What a Vibrio orphan protein surface asks of a small helical binder, one substitution at a time

The surface covered here is a mixed patch on an orphan protein from Vibrio: one face of a helix, with loops and strand residues beside it. It offers greasy spots, several positive charges and some exposed backbone. The binder is a 64-residue helical minibinder. Everything below, poses and rankings alike, comes from structure prediction; nobody has measured any of it.

Target sequence: MTAIYQLMELPEDFRTISLNVMSLASMLNGVNFNELRKQPTSNISLQPYWSDNVSCSSKEVLGENTSIPDIFVWLRTYLVLSSEAAKILSPYLESKGELLPIRVDDEPMYIFNCLQFGKEDLELCAKRYLNGIEDGYDTLAFDQDDVSEKLVFKSRLVGPTLFVTDEFKSLCESHKFKGLRFEPNLLAVF
Starting binder sequence: MTEREKAREEFREFLRQQEAIETEEEFFQALDGWIAENAGSSLARGILELLDVEDILEIWREVQ

Backbone model:
């Protein structure tokens, strides 16, 4: 049985990028803000719209004098990677989504757009109820046979966040990549 | 009522219960947090799938 984690950020320890969906849409070719905002669920490829004009600055989140990490979560459903991390992880990620070039403080980096979902184990998932009405989930579980080789994937049930296998976690740790928190509570908010 | 109309009314009622937010940047950041907090709910589905940005901004201006 493969451990599954939710990918989360480390806002006190690292910088992030200063880029929002509206400004990104203005830098791309032929995709509007609504389409881009909904991409995590519509699962469209962004490569056809991608331009060489995508650039932004970095910013601190909650810390002081922090640095941009090797790999981090952006907008819950994307990863941002340094050139070194992208080069190393590309053979593992290229079949799972798209590595899309950006510049951050004039340095090359990549956004990873995950294009695959993990199949949930509906028998093990527990719905949450509020006043007798379904209101999300208390337990999220994935079908082990489906997700064991997927490395990184999204969920159709709980929306835009990224989940990873223990293999992905080990890969990041073996290269000492900083920037990710591997959260075993798949429904954690923080 | 259509699914979209139900989603609009649900979002409107939810937003009335939240503290006022003054800028679009802060609003969309809050919106992302609400989706995460309500993952898998009808509210989150509405925001992600049924409502367009025009719906969301119209309701925000109406309530704020």
């Amino acid at each position: 049985m493969t451990a599954i984690y939710q990918l989360m950020e480390l806002p006190e320890d690292f910088r992030t990028i200063s880029l929002n969906v509206m400004s990104l849409a203005s830098m791309l070719n032929g995709v509007n803000f609504n389409e881009l905002r909904k991409q995590p669920t519509s699962n469209i490829s962004l490569q056809p719209y991608w331009s060489d004009n995508v650039s932004c600055s970095s910013k601190e989140v909650l810390g002081e004098n922090t640095s941009i990490p090797d790999i981090f979560v952006w907008l819950r459903t994307y990863l941002v990677l340094s050139s070194e991390a992208a080069k190393i992880l590309s053979p593992y990620l290229e079949s799972k989504g798209e590595l899309l070039p950006i510049r951050v403080d004039d340095e090359p980096m990549y956004i990873f757009n995950c294009l695959q979902f993990g199949k949930e184990d509906l028998e093990l998932c527990a719905k949450r109820y509020l006043n007798g009405i379904e209101d999300g989930y208390d337990t999220l579980a994935f079908d082990q046979d489906d997700v064991s080789e997927k490395l990184v994937f999204k969920s159709r049930l709980v929306g835009p966040t990224l989940f990873v296998t223990d293999e992905f976690k080990s890969l990041c740790e073996s290269h000492k990549f900083k920037g990710l928190r591997f959260e075993p509570n798949l429904l954690a908010v923080f | 009522m259509t699914e979209r109309e139900k989603a609009r009314e649900e979002f409107r009622e939810f937003l009335r219960q939240q503290e006022a937010i003054e800028t679009e940047e802060e609003f969309f950041q809050a919106l992302d947090g609400w989706i995460a907090e309500n993952a898998g709910s009808s509210l989150a589905r509405g925001i992600l799938e049924l409502l367009d940005v025009e719906d969301i901004l119209e309701i925000w201006r109406e309530v704020q």

In the starting model, the binder's Phe28 and Val53 rest against the target's Phe33, while Ile35 and Leu48 cover the target's Pro160. Binder Ala36 touches Arg76 and Ala39 touches Val158. Binder Asp52 forms a salt bridge with Lys38, Glu54 hydrogen-bonds to Asn34, and the backbones of Ile47 and Leu51 reach Arg37. Each candidate below is built on the parent, meaning the best-ranked design so far, and replaces it only if it ranks higher.

The first candidate puts phenylalanine in place of Ala39 and isoleucine in place of Gly40, both in the loop after helix 2. It ranks lower than the parent, so the starting design stays. Ala39 touches only Val158; Phe39 spreads over Arg76, Val158, Thr161, Leu187 and Val189, among others, and Ile40 leans on Arg128 and Leu187. More contact does not bring a better prediction. One possible reason is that bulky nonpolar groups are a poor match for a region containing two arginines.

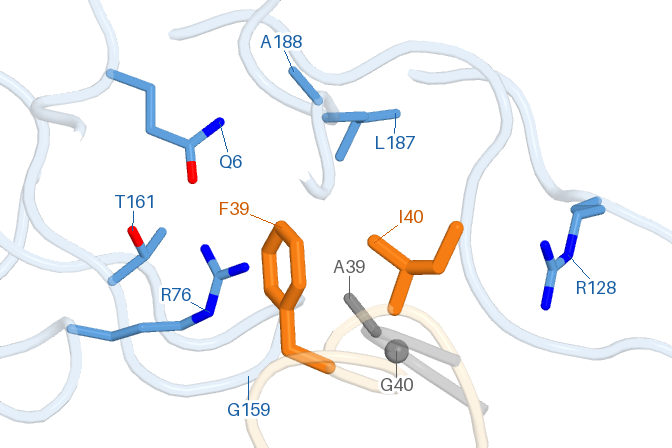
Phenylalanine in place of Ala39 and isoleucine in place of Gly40, with old side chains gray, new ones orange, and target residues including Arg76, Arg128, Val158's neighbor Gly159 and Leu187 blue. The close-ups each come from a single predicted structure, whose polar contacts are dashed; the text counts only contacts that most of the models share.

Next come arginine in place of Lys6, on helix 1, and valine in place of Leu48, on helix 3. This candidate ranks far higher and becomes the parent, carrying both substitutions forward. Position 6 has no steady target contact before or after. Val48 still rests on Pro160, as Leu48 did, perhaps fitting better because it is smaller. The contacts do not account for so large a gain, since Phe28 loses Phe33 and Ala36 loses Arg76, and the two substitutions are not separated.

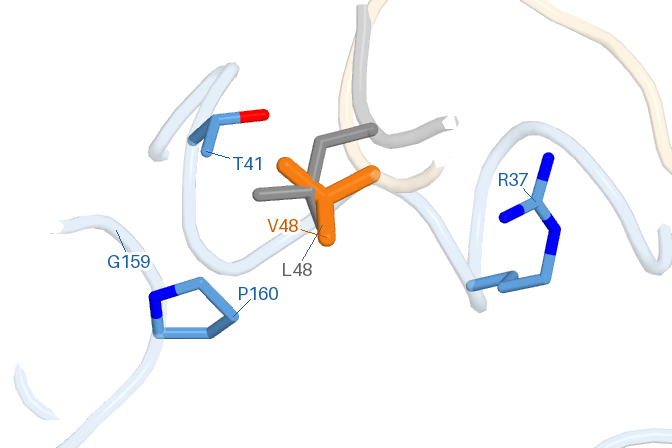
Valine in place of Leu48, shown with the target's Arg37, Thr41, Gly159 and Pro160.

Another candidate has threonine in place of Asn38, valine in place of Ile47 and leucine in place of Glu49. It is predicted to impair binding badly, and the parent stays. In the parent, Asn38 hydrogen-bonds to the target's Arg128, the backbone of Ile47 bonds to Arg37, and Glu49 lies against Thr41. The model finds no reliable placement for the variant, so its new contacts cannot be read. Leu49 does remove a negative charge facing a target helix that carries Arg37 and Lys38, which may contribute.

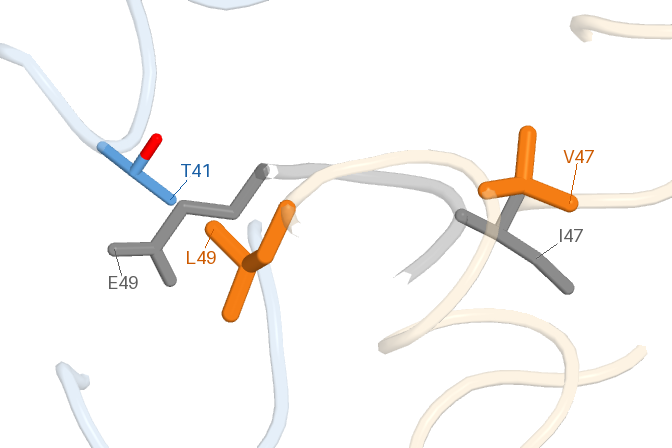
Leucine in place of Glu49 and valine in place of Ile47, shown with the target's Thr41.

The following candidate combines proline in place of Leu50, late in helix 3, with isoleucine in place of Val53, on helix 4. The modelled interaction gets much weaker, so neither is kept. Ile53 holds Phe33 and the backbone bond to Asn34, but the binder shifts: Phe28 moves to Asn20 and Met22, while Ile47, Val48 and Glu49 lose Arg37, Pro160 and Thr41. Proline fits poorly inside a helix, a plausible cause, though Ile53 is not cleared.

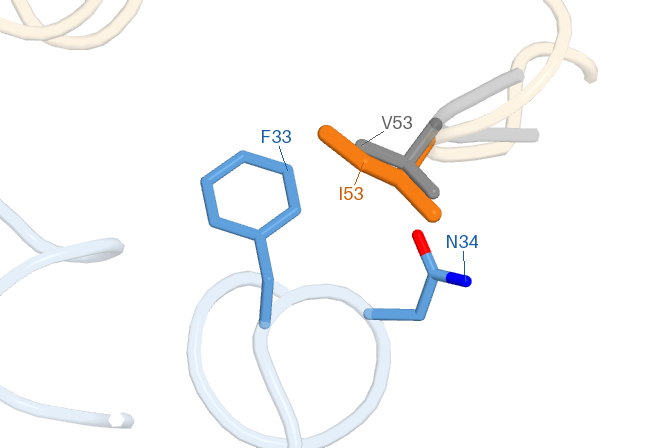
Isoleucine in place of Val53, with the old binder laid onto the new pose, near the target's Phe33 and Asn34.

Now lysine in place of Ala36, tyrosine in place of Leu51 and threonine in place of Glu54. This set ranks far lower, and the parent is unchanged. Before the change, Ala36 touches the target's Val189, the backbone of Leu51 bonds to Arg37, and Glu54 hydrogen-bonds to Asn34. Afterward the predicted pose is too uncertain to interpret. Threonine is shorter than glutamate and uncharged, so it may not replace the link to Asn34; the other two changes could matter as much.

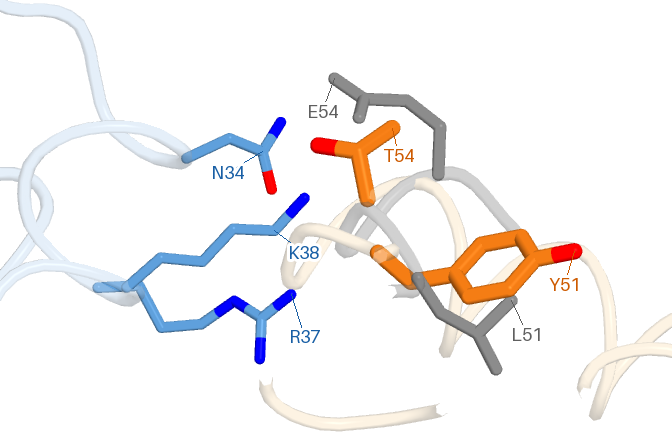
Tyrosine in place of Leu51 and threonine in place of Glu54, with the variant laid onto the parent's pose, near the target's Asn34, Arg37 and Lys38.

A further candidate carries leucine in place of Glu3, on helix 1, and tyrosine in place of Glu37, at the end of helix 2. Binding is predicted to be much worse, and both are dropped. Position 3 has no steady contact either way. Glu37 lies against Val189, whereas Tyr37 meets Phe190, one aromatic ring against another. But the binder shifts, and Ser41, Val48 and Glu49 lose Asp135, Pro160 and Thr41. Those losses may outweigh the new contact; which substitution causes the shift is unclear.

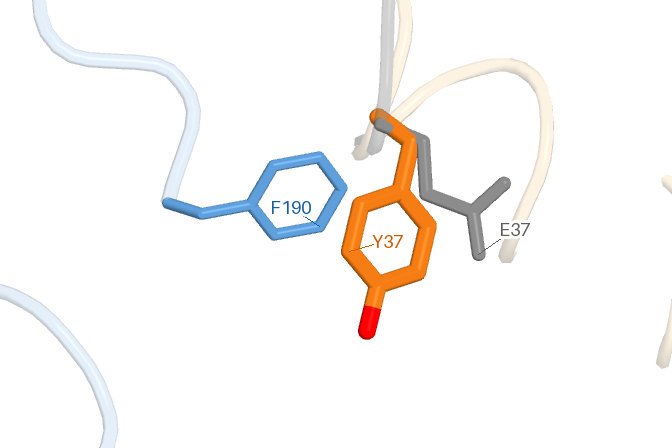
Tyrosine in place of Glu37, with the old binder laid onto the new pose, near the target's Phe190.

Tyrosine in place of Glu37 is tried again, this time with proline in place of Ser41, in the loop. The candidate ranks far below the parent, which stays. In the parent, Glu37 touches Val189 and Ser41 touches Asp135; the variant has no dependable pose to compare. Proline removes serine's polar hydroxyl beside a charged aspartate, which may hurt. Tyr37 has appeared only in company, so its own effect remains open.

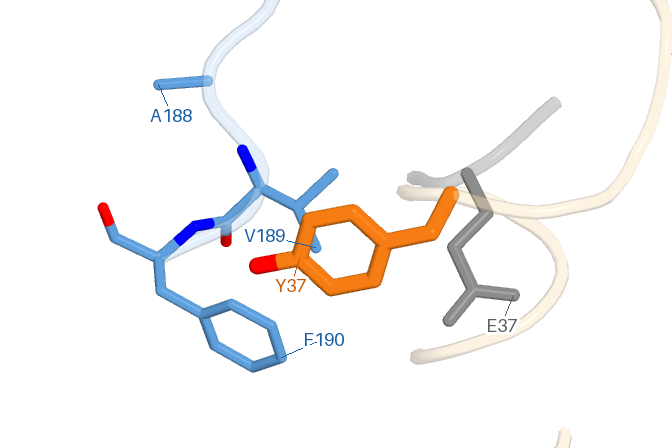
Tyrosine in place of Glu37, with the variant laid onto the parent's pose, near the target's Ala188, Val189 and Phe190.

The next pair is glycine in place of Ala39 and arginine in place of Glu49. It is predicted to impair binding severely, and the parent holds. Ala39 contributes a backbone-to-backbone hydrogen bond with the target's Tyr137 and contact with Val158, while Glu49 lies against Thr41. With the variant, the model cannot settle on an arrangement. Arg49 places a positive charge toward the helix bearing Arg37 and Lys38, so repulsion is a reasonable suspicion, though Gly39 may share the blame.

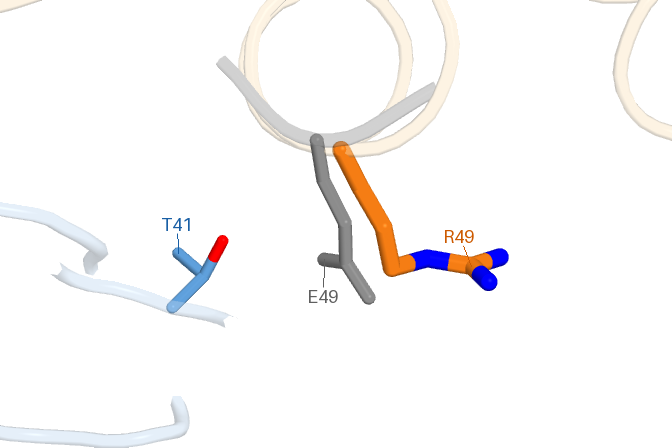
Arginine in place of Glu49, with the variant laid onto the parent's pose, near the target's Thr41.

Here glycine takes the place of Ala36, on helix 2, and isoleucine the place of Val48, on helix 3. The modelled interaction becomes far weaker, and the parent is kept. Gly36 leaves only slight contact with Arg76 and Val189, where alanine had a firmer hold on Val189. Ile48 keeps Pro160 and adds Thr41. The lost methyl group at 36 is a possible reason, but the contacts do not explain a drop this large.

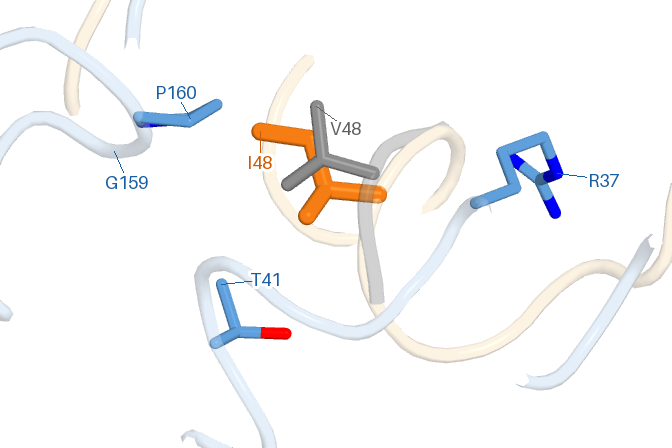
Isoleucine in place of Val48, shown with the target's Arg37, Thr41, Gly159 and Pro160.

This candidate changes three neighbors: serine in place of Ala36, tyrosine in place of Glu37 and lysine in place of Ala39. It ranks higher, a plain gain, and becomes the parent with all three carried forward. Ser36 trades contact with Val189 for a hydrogen bond to Arg76. Tyr37 now covers both Val189 and Phe190, and its backbone bonds to Arg128. Lys39 gives up Ala39's contacts with Tyr137 and Val158 but hydrogen-bonds to Gln6 and to the backbone of Ala188. Ile35 and the backbone of Asp32 also gain Arg76. Polar side chains meeting polar partners may explain the gain, which belongs to the trio as a whole.

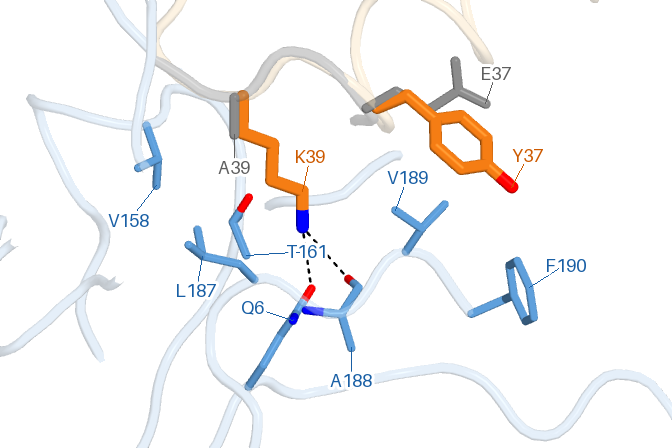
Lysine in place of Ala39 and tyrosine in place of Glu37, near target residues including Gln6, Ala188, Val189 and Phe190.

On this new parent, glutamate replaces Gln29, on helix 2, and asparagine replaces Val53, on helix 4. The result ranks far lower, and neither is kept. Position 29 has no steady contact in either version. Asn53 keeps Phe33 and the backbone bond to Asn34, and even adds a hydrogen bond to Arg37. Yet Glu54 loses Asn34 and the backbone of Tyr37 loses Arg128. A polar side chain may suit the spot beside Phe33 less well than valine.

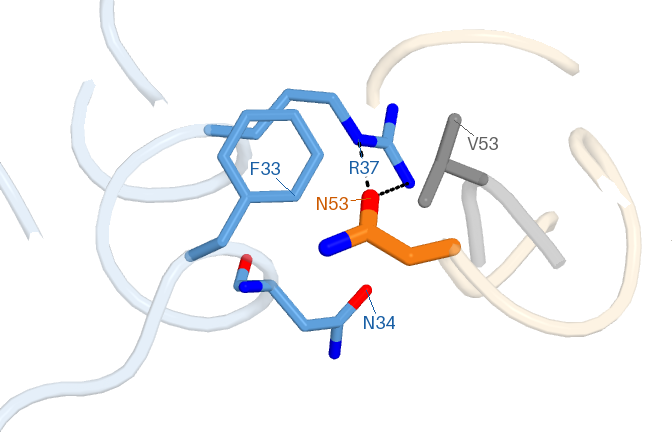
Asparagine in place of Val53, shown with the target's Phe33, Asn34 and Arg37.

Asparagine in place of Val53 returns, with leucine in place of Glu3 and methionine in place of Leu51. Binding is again predicted to be far worse, and the parent remains. Asn53 hydrogen-bonds to Asn34 and Arg37 but no longer touches Phe33. Met51 lies against Arg37 and Lys38, replacing Leu51's backbone bond to Arg37. The binder shifts, and the backbones of Tyr37 and Ile47 lose Arg128 and Arg37. Losing valine's nonpolar contact with Phe33 may matter, but three changes are mixed here.

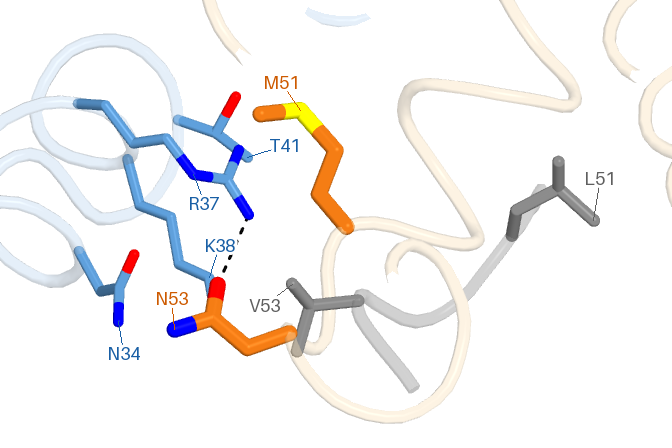
Asparagine in place of Val53 and methionine in place of Leu51, with the old binder laid onto the new pose, near the target's Asn34, Arg37, Lys38 and Thr41.

Another trio has leucine in place of Lys39, alanine in place of Gly40 and threonine in place of Ser42. The candidate ranks far lower, so the parent stands. Leu39 only grazes its surroundings and has neither of lysine's hydrogen bonds, to Gln6 and to the backbone of Ala188. Ala40 gains Val158, and Thr42 still bonds to Asp135, through its side chain rather than its backbone. Replacing a charged, bonding side chain with a nonpolar one is a likely contributor, not a proven one.

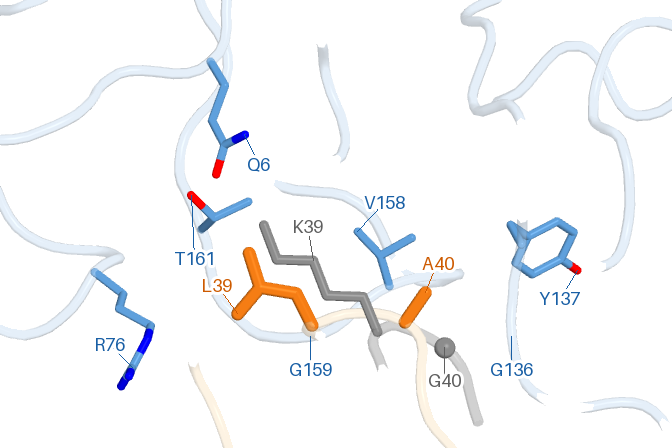
Leucine in place of Lys39 and alanine in place of Gly40, near target residues including Gln6, Arg76, Tyr137 and Val158.

Next, valine replaces Ile47, lysine replaces Leu51 and arginine replaces Asp52. The modelled interaction gets far weaker, and none of these is retained. In the parent, the backbones of Ile47 and Leu51 bond to Arg37, and Asp52 pairs with Lys38 while touching Asn34. The variant yields no trustworthy pose. Charge offers a simple inference: Arg52 cannot form that salt bridge, and two new positive side chains face a target helix that is already positive here.

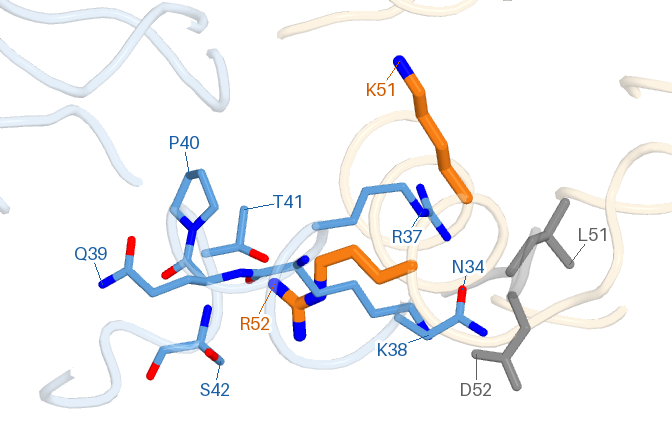
Arginine in place of Asp52 and lysine in place of Leu51, with the variant laid onto the parent's pose, near target residues including Asn34, Arg37 and Lys38.

The following candidate has alanine in place of Lys39, glutamate in place of Leu50 and asparagine in place of Val53. It is predicted to bind much less well, and the parent is unchanged. Lys39 supplies the bonds to Gln6 and Ala188, Leu50 makes only marginal contact with Lys38, and Val53 touches Phe33. No clear placement emerges for the variant. Alanine is too small and nonpolar to replace lysine's hydrogen bonds, one likely cost among three changes.

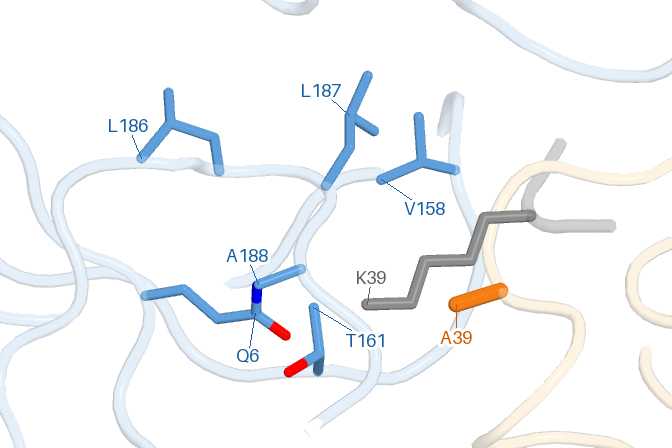
Alanine in place of Lys39, near target residues including Gln6, Val158, Thr161 and Ala188.

Threonine in place of Ile35, asparagine in place of Ser42 and arginine in place of Glu49 come next. Together they rank far below the parent, and all are set aside. Thr35 hydrogen-bonds to Arg76, where isoleucine made nonpolar contact. Asn42 keeps the backbone bond to Asp135 and adds one from its side chain. Arg49 still touches Thr41. The backbone of Tyr37 loses Arg128. The gains look good locally, so the contacts explain little; Arg49's charge, facing the helix with Arg37 and Lys38, is one suspect.

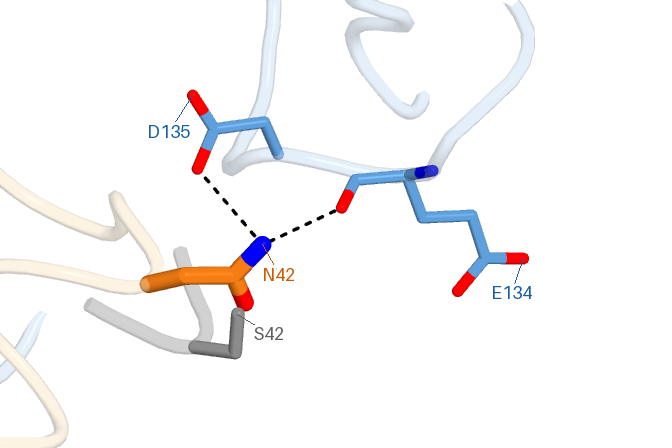
Asparagine in place of Ser42, shown with the target's Glu134 and Asp135.

Aspartate in place of Ile35, histidine in place of Ser41 and tyrosine in place of Val53 form another set. It is predicted to impair binding strongly, and the parent holds. Asp35 gains a salt bridge with Arg37, and Tyr53 reaches Met22 as well as Phe33. His41, however, loses Asp135, and the binder shifts so that Asp32 and Ser36 both let go of Arg76. The new charge pair may simply not repay the polar contacts lost at Arg76.

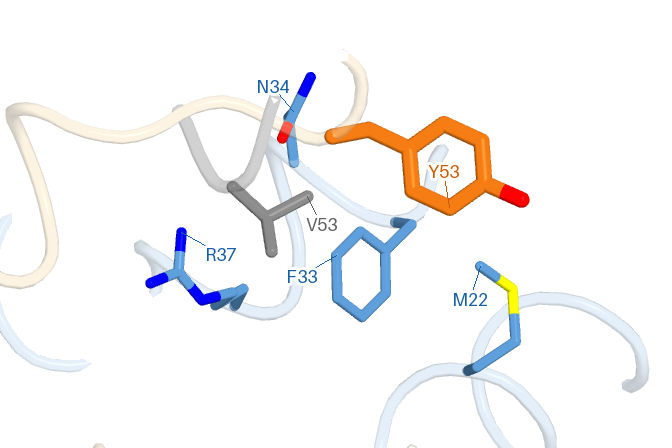
Tyrosine in place of Val53, shown with the target's Met22, Phe33, Asn34 and Arg37.

Then come tyrosine in place of Asn38, arginine in place of Lys39 and lysine in place of Glu54. This candidate ranks far lower, leaving the parent in place. Asn38 bonds to Arg128, Lys39 to Gln6 and Ala188, and Glu54 to Asn34; the variant's pose is too unsure to show what survives. Lys54 reverses a charge near the positive target helix, a plausible problem. Arg39 keeps its positive charge, so charge alone does not settle that position.

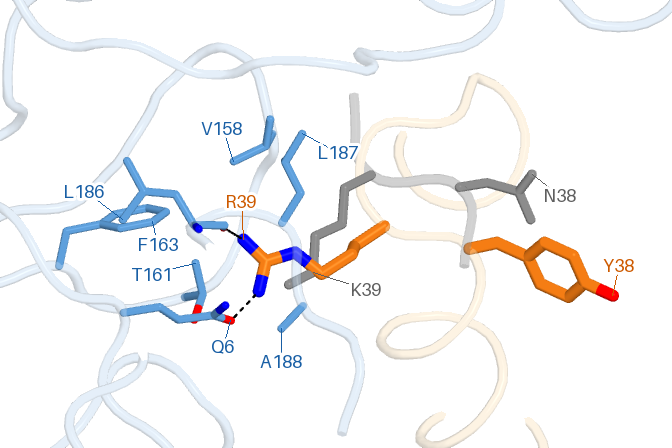
Arginine in place of Lys39 and tyrosine in place of Asn38, near target residues including Gln6, Val158, Phe163 and Ala188.

That leaves the parent as the best design overall. It differs from the start by Arg6, Ser36, Tyr37, Lys39 and Val48, ranks far higher than the start, and has a confidently modelled interface.

Final binder sequence: MTERERAREEFREFLRQQEAIETEEEFFQALDGWISYNKGSSLARGIVELLDVEDILEIWREVQ

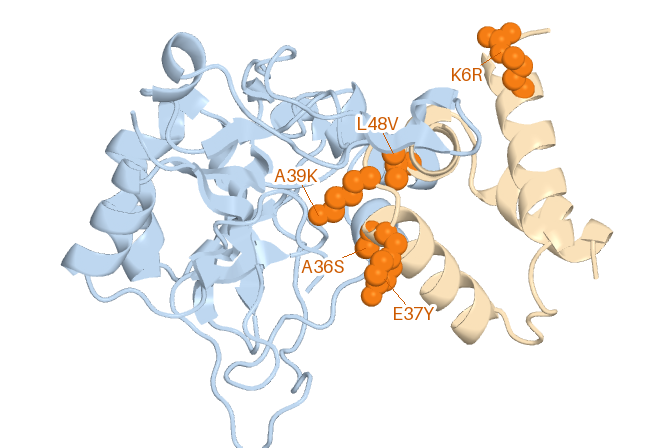
The whole final complex, with the target pale blue, the binder pale orange, and the side chains that differ from the start shown as orange spheres.

What does this target want from a binder? The predictions favor negative or polar side chains toward its positive helix: Asp52 for Lys38, Glu54 for Asn34, and Glu49 beside Thr41. Every candidate that neutralizes or reverses one of these charges ranks far lower, always with other changes present. Around Arg76, they favor Asp32, which forms a salt bridge, and Ser36, with Ile35 alongside. Asn38 serves Arg128.

Tyr37 suits Val189 and Phe190 when Ser36 and Lys39 accompany it, but it fails in two other combinations. At 39, lysine's bonds to Gln6 and Ala188 look useful; alanine, leucine and arginine all do worse there, never tested alone. Compact nonpolar side chains are favored at 48, against Pro160, and at 53, against Phe33. Valine outlasts isoleucine at both, and asparagine and tyrosine at 53.

The backbones of Ile47, Leu51 and Ser42 also hold Arg37 and Asp135, so the binder's position matters as much as its side chains. The predictions advise against proline at 41 or 50, added positive charge near Arg37 and Lys38, and judging a substitution by its new contacts alone: several candidates gain contacts and still rank far lower.